Design review of a nanobody against the Xanthomonadaceae Rho-binding antiterminator

The binder covers a largely acidic surface of the Rho-binding antiterminator, made up of one face of a helix, the loop leading into it and the neighbouring strands. Nothing described here has been made or assayed; all structures and outcomes are computed.

Target sequence: MNATYVPIDCEFHDVLEATATTGRLVSIEYLDTSGQQQTVQARISDLQAHGGEEHMLLDDGSRIRLDAIVSVDGVRLQSDRIRSE

Starting nanobody (VHH): EVQVVESGGGLVQPGGSLRLSCAASGFSSEEYISSMGWYRQAPGNQHERVAIILKYGFAVYPDSVKGRFTISRDNAKNTGYLQMNSLKSEDTAVYYCATRFRRDGEPYERYWGQGTQVTVSS

Co-folded model of the target and the binder:
């Protein structure tokens, strides 16, 4: 998806920060720019904000925009509901 | 502007302890501290995460420091702490604090301190 970036829920951002901090290998499901679901096994190296977008940097050198993430280790991102607790 | 300042580094023998501090200031009333983290970088290496404390106070550590390091925060002072116990020579690095802030509907901004040196040597 090349749509305008929509910041993810802070609860899911916390999940990604925790995953990056433990350094564990995770299964990431995401939508590529053509809208197709892809799966990758990787460690999360960092979360970066730039130009009004947020990206997840993986240890394989790839970058995934946070609003394109479907799930991490089966924990689904609720991108259609942006709210805090 | 947002400023993040670390302190508490120094020279210590193996098995010793240090307590690092991270003071955050300069954010507006519309911003809130989302998380506070500690990172370290030794010469010739990429930086590595060593602790994060999340907005609900939940702390997370990699295996390399788990059980030896404890992160905490004092929200009244906008200050975080890293208690480092049972230090090893492998812990020698420059330690950086990074704090994420958010305004509603915007990406999380991350602000870094200048770093504080920790040296573990006999």

Numbering runs sequentially along each chain and follows no antibody scheme. At the start, binder framework residue R49 forms salt bridges with target E17 and D46 and a hydrogen bond with target T21, while I52, L54 and V60 of CDR2 lie against the target helix. CDR3 supplies further contacts through R100, R102, P107, Y108 and R110. Every mutation is in the binder, and each trial is built on and compared with the best design so far, called the parent.

Trial 1. Relative to the parent, Y108L/R110L is predicted to strongly disfavor complex formation. In the parent's CDR3, Y108 rests against target C10 and H13, and R110 forms a salt bridge with target D46. The leucines remove an aromatic ring and a positive charge, but the variant cannot be placed reliably on the target, and neither loss can be singled out.

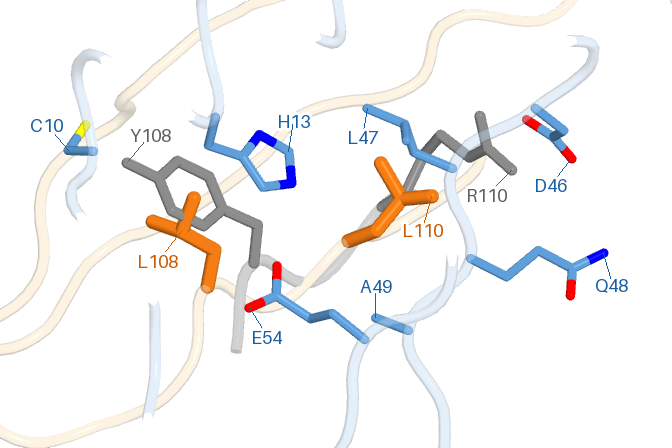
Y108L/R110L near target C10, H13, D46 and E54, with old side chains in gray, new ones in orange and target residues in blue. The close-ups each come from a single predicted structure, whose polar contacts are dashed; the discussion ignores those that don't recur across predictions.

Trial 2. The predicted effect of R100H on binding is unfavorable. This CDR3 arginine forms a salt bridge with target E17, lies against target H13 and hydrogen-bonds to the backbone of target L47. Histidine, shorter and mostly uncharged, reaches only E17. Binder R110 gains a salt bridge to E17, apparently without compensating, and binder R49 loses its hydrogen bond to target T21.

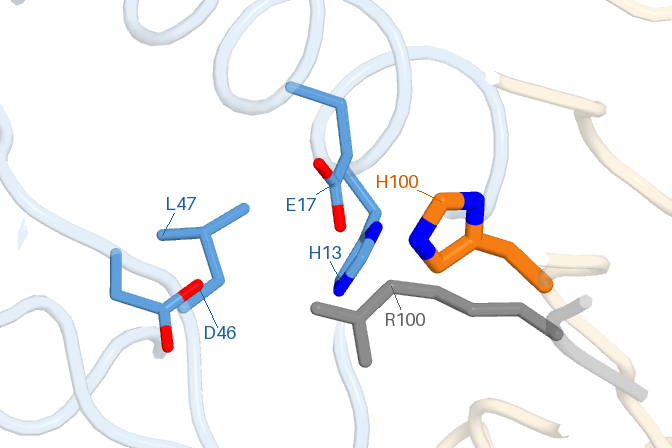
R100H with target H13, E17, D46 and L47.

Trial 3. With R100K, the binder is expected to bind less tightly. Lysine keeps the salt bridge to target E17 but misses target H13 and L47, and the hydrogen bonds from binder R49 and Y108 to target T21 and E54 disappear. Charge alone seems insufficient here, and arginine's broad, hydrogen-bonding guanidinium group probably matters too.

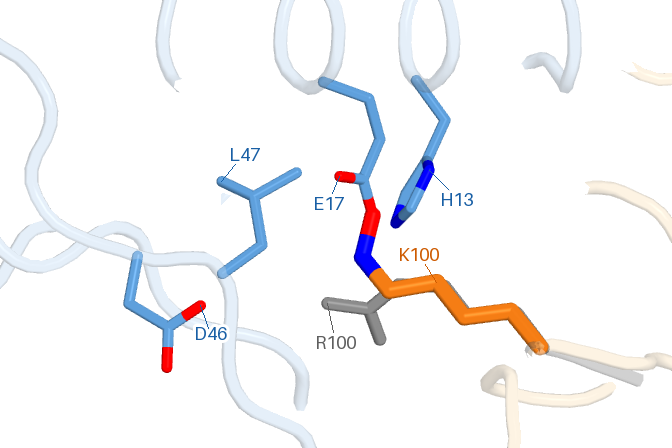
R100K beside target H13, E17, D46 and L47.

Trial 4. All told, the R102I/R110N variant is predicted to bind the target far more weakly. In the parent, these CDR3 arginines provide a hydrogen bond to the backbone of target I8 and the salt bridge to target D46, respectively. The variant has no dependable modelled position, so its contacts cannot be read, though shedding positive charge is plausibly costly against an acidic surface.

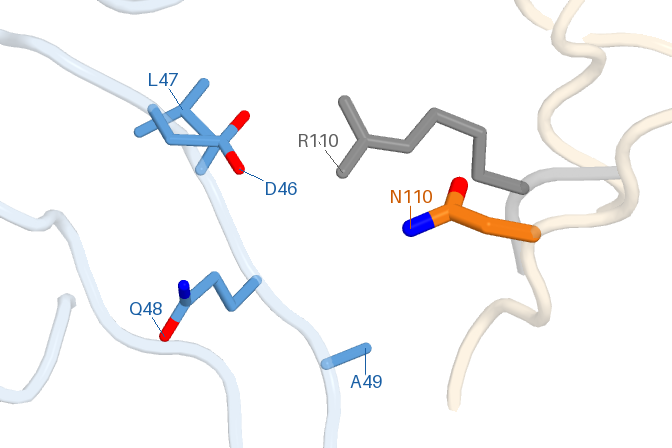
R110N with target D46, L47, Q48 and A49.

Trial 5. Compared with the parent, P107I is predicted to favor complex formation. The CDR3 proline lies against target G52 and E54, and isoleucine keeps both contacts while also reaching Y5 in the target loop. The larger nonpolar side chain probably buries more surface, though releasing proline's backbone constraint may also help. P107I is carried forward.

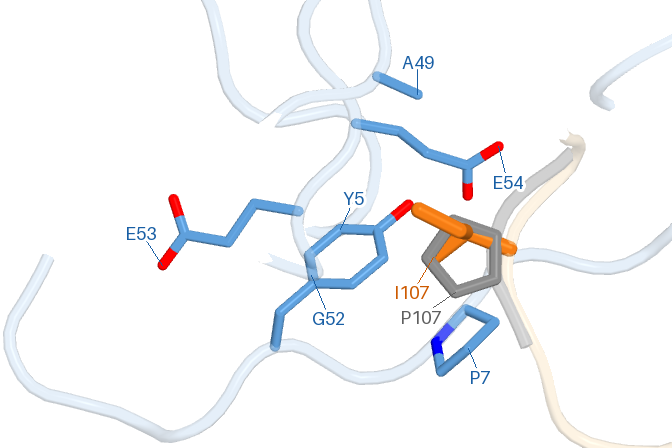
P107I among target Y5, P7, G52 and E54.

Trial 6. For E106G/Y108R, the computed effect is favorable. At binder position 108, arginine gives up tyrosine's contact with target C10 but keeps the packing against target H13 and the backbone hydrogen bond to target E54. It adds a salt bridge to E54 and a hydrogen bond to the backbone of target I8, which binder R102 relinquishes. Binder I107 also gains contact with target A49. Binder position 106 only grazes target P7 before and after, although removing its negative charge could ease repulsion. This trial does not separate the mutations, and both join the parent.

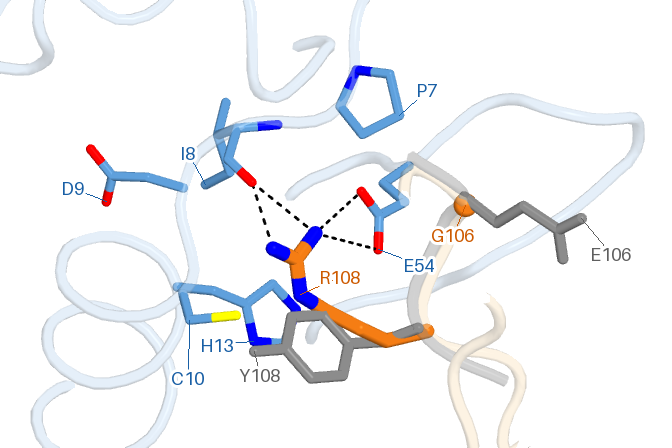
E106G/Y108R with target P7, I8, C10, H13 and E54.

Trial 7. With R102Y/R108L, the binder is expected to bind less tightly. Tyrosine rests against target C10 just as binder R102 does, whereas leucine loses the hold of binder R108 on target I8, H13 and E54 and merely brushes target A49. Binder I107 also leaves target Y5 and A49. The contacts point toward position 108, and new hydrogen bonds from binder E109 and R110 to the target backbone apparently fail to make up the loss.

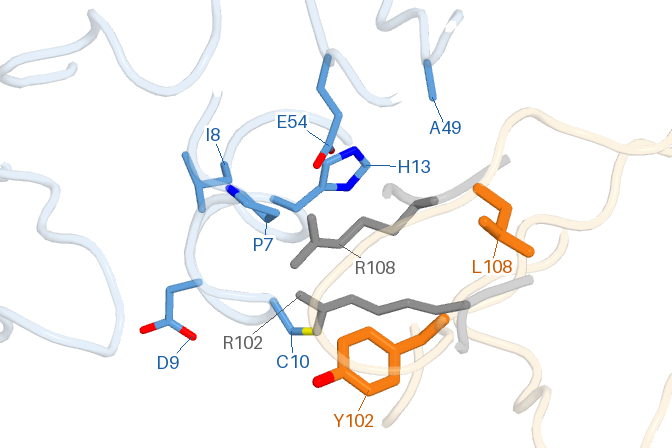
R102Y/R108L near target I8, C10, H13, A49 and E54.

Trial 8. Overall, the R108I variant is modelled as binding more weakly. Isoleucine retains the packing against target H13 and the backbone hydrogen bond to target E54, but cannot form the salt bridge to E54 or the hydrogen bond to target I8. Binder R49 also loses its hydrogen bond to target T21. This single mutation suggests that the polar tip of binder R108 contributes in its own right.

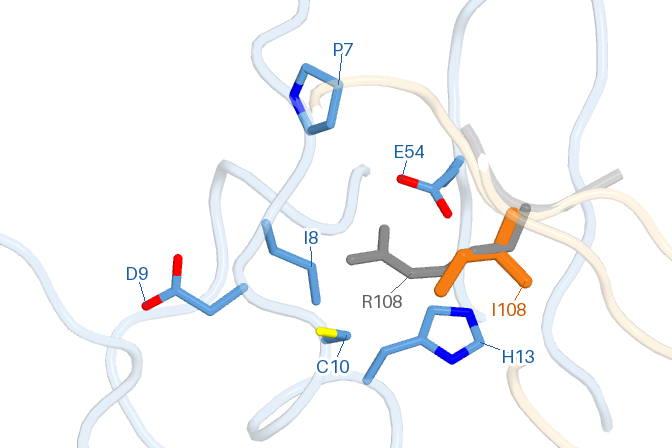
R108I with target I8, H13 and E54.

Trial 9. Relative to the parent, K55R is predicted to leave complex formation essentially unaffected. The CDR2 lysine only skims target C10 and D14, and arginine makes no lasting contact. The mutation conserves charge at the rim of the interface, where little seems at stake. The parent keeps K55.

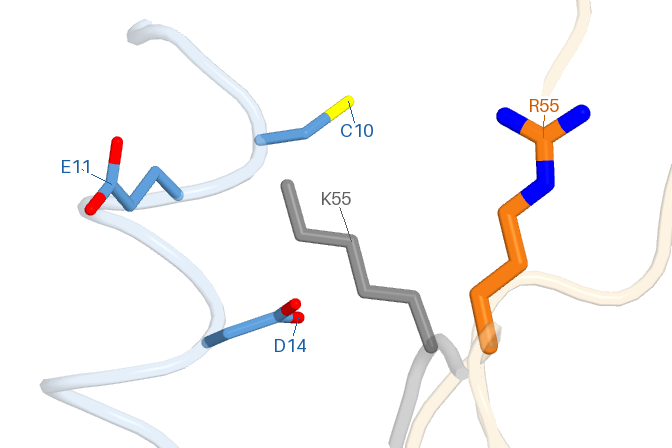
K55R near target C10, E11 and D14.

Trial 10. The predicted effect of R100I/R108S is unfavorable. Isoleucine touches target E17 without a salt bridge and loses target H13 and L47. Serine keeps the H13 contact and the backbone hydrogen bond to target E54, but lacks arginine's side-chain bonds to target I8 and E54. Either mutation could account for the decline, which comes despite new hydrogen bonds from binder S34 and R102 to target D14 and I8.

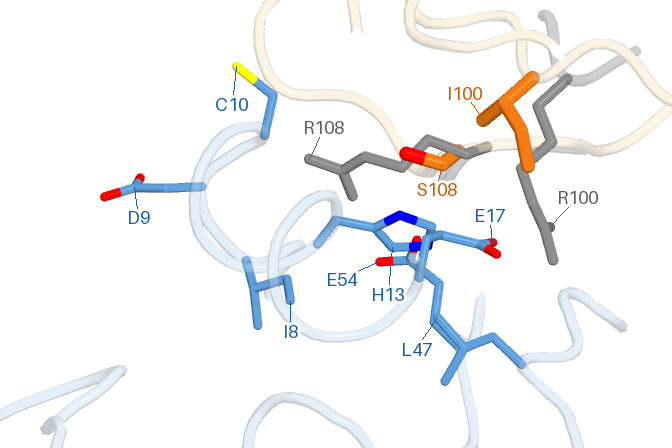
R100I/R108S among target I8, H13, E17, L47 and E54.

Trial 11. With R108V, binding is expected to be less tight. Like isoleucine, valine preserves the packing against target H13 and the backbone hydrogen bond to target E54 while losing the salt bridge. Binder R102 takes back the hydrogen bond to target I8, yet the design still falls short, which suggests that pairing with the charge of E54 is part of arginine's advantage.

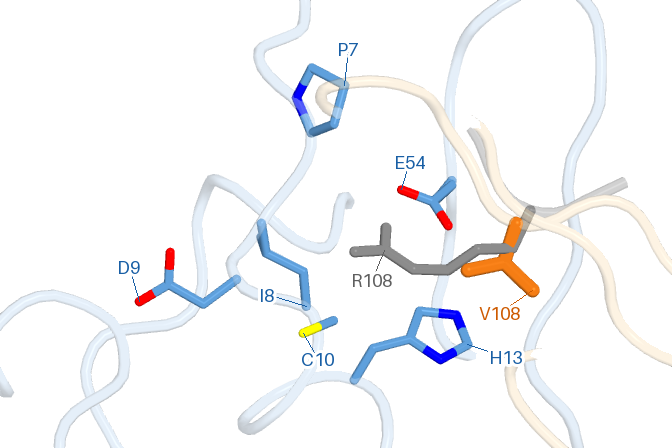
R108V beside target P7, I8, H13 and E54.

Trial 12. All told, the R102Y variant is predicted to bind about as well as the parent, and it is not retained. Tyrosine and arginine both lie against target C10, a contact that needs no charge. Since R102Y is neutral alone, the decline in trial 7 most likely comes from R108L.

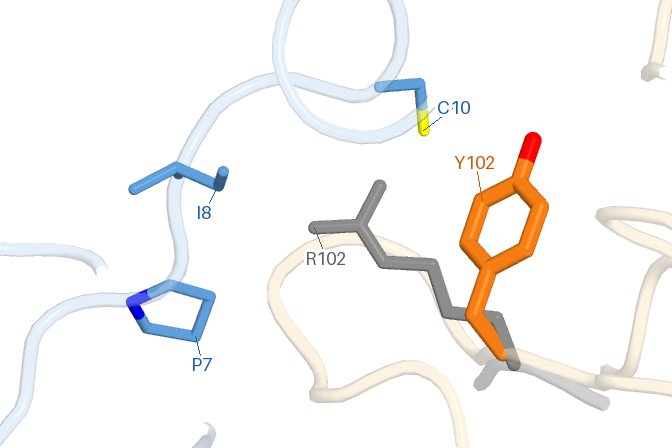
R102Y with target P7, I8 and C10.

Trial 13. Against the parent, R102E is computed to leave complex formation about the same. Glutamate makes only glancing contact with target C10, where arginine packs. Even a charge reversal is tolerated, perhaps because binder R108 now supplies the hydrogen bond to target I8. The parent keeps R102.

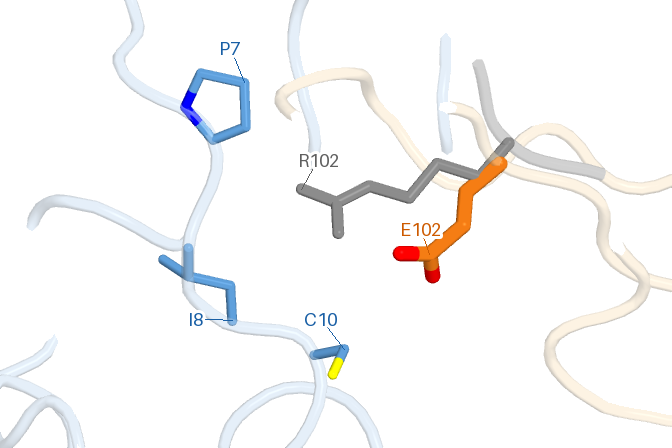
R102E near target P7, I8 and C10.

Trial 14. E30S has no appreciable predicted effect on binding and is not carried forward. Neither glutamate nor serine at this CDR1 position makes a stable contact with the target, so the negative charge is probably too remote for its removal to matter.

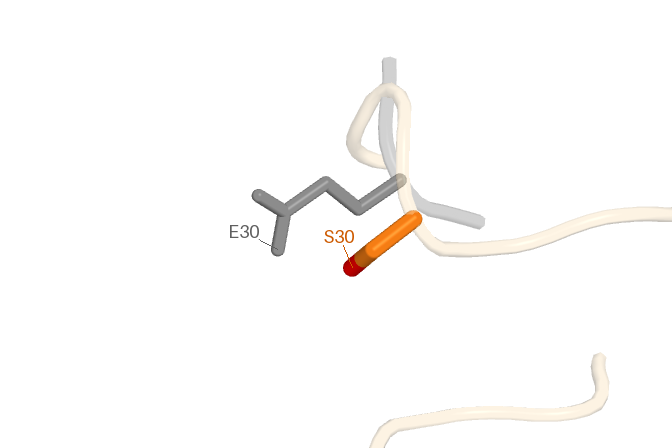
E30S, with no target residue close enough to be drawn.

Trial 15. With G106Y/R110Y, the binder is expected to bind far less tightly. Binder position 106 still only grazes target P7. At binder position 110, tyrosine trades the salt bridge with target D46 for packing and a hydrogen bond at target E17. Binder R100 gains a salt bridge to target D14 but loses its hold on target L47. The changes around position 110 are the likelier cause, although a cost from replacing the flexible glycine cannot be excluded.

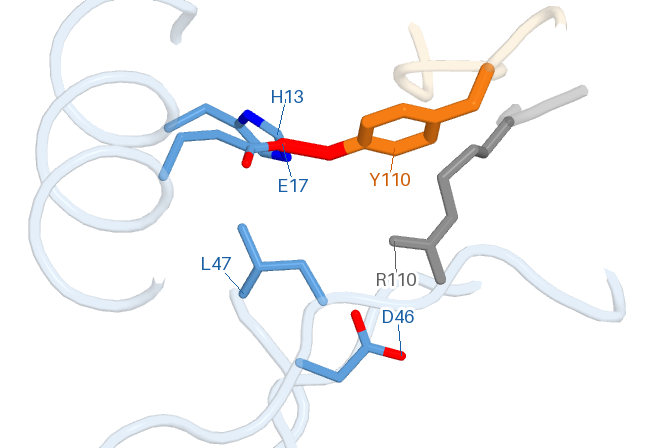
R110Y with target H13, E17, D46 and L47.

Trial 16. On balance, the I107V variant is modelled as binding much like the parent. Valine covers the same target residues as isoleucine: Y5, A49, G52, E53 and E54. A slightly smaller branched, nonpolar side chain appears sufficient for this patch. The parent keeps I107.

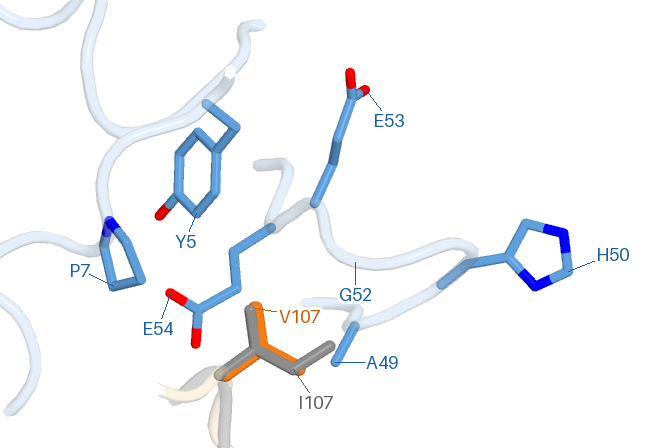
I107V among target Y5, A49, G52, E53 and E54.

Trial 17. Relative to the parent, R110G is predicted to strongly disfavor complex formation. The salt bridge to target D46 disappears, and glycine makes no lasting contact in its place, though binder S35 gains a hydrogen bond to target E17. This trial isolates binder position 110 and suggests that losing the same salt bridge contributes to the large declines in trials 1, 4 and 15.

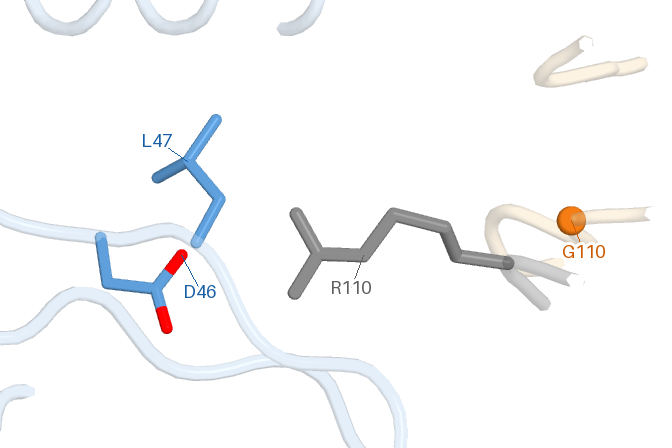
R110G beside target D46 and L47.

Trial 18. For V60I/R108Y, the computed effect is unfavorable. In CDR2, isoleucine lies against target A18 and T21 just as valine does. Restoring tyrosine at binder position 108 recovers contact with target C10 but forfeits the salt bridge to target E54 and the hydrogen bond to target I8. That loss fits the other replacements of R108, although V60I is not tried alone.

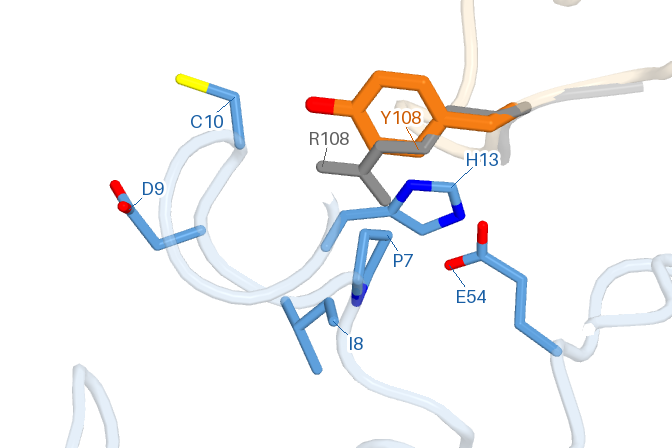
R108Y with target I8, C10, H13 and E54.

The best design overall is the parent established in trial 6, which carries E106G/P107I/Y108R. It is predicted to bind better than the starting nanobody, and its interface is modelled with confidence.

Final sequence: EVQVVESGGGLVQPGGSLRLSCAASGFSSEEYISSMGWYRQAPGNQHERVAIILKYGFAVYPDSVKGRFTISRDNAKNTGYLQMNSLKSEDTAVYYCATRFRRDGGIRERYWGQGTQVTVSS

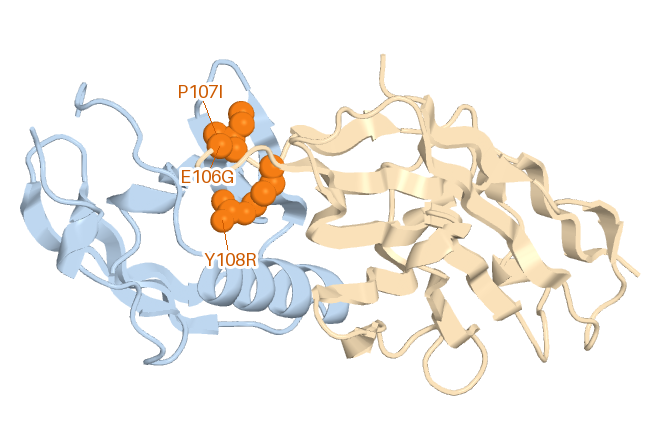
The whole final complex, with the target in pale blue, the binder in pale orange and the side chains that differ from the start as orange spheres.

Against this target, the predictions favor CDR3 arginines that each meet a particular acidic residue. Binder R110 pairs with target D46 and appears the most sensitive, since every variant lacking it fares far worse. Binder R100 and R108 pair with target E17 and E54 while also hydrogen-bonding to the target backbone at L47 and I8. Alongside them, binder position 107 is best served by a branched nonpolar side chain, isoleucine or valine, between target Y5 and the strand residues. Binder R49, I52, L54 and V60 cover the helix, though their individual contributions remain unexamined.

The predictions argue against replacing R100, R108 or R110 with uncharged residues, and even lysine falls short at position 100. Charge seems to count mainly where it has a well-placed partner, as the substitutions tried singly at binder positions 30, 55 and 102 leave predicted binding about the same.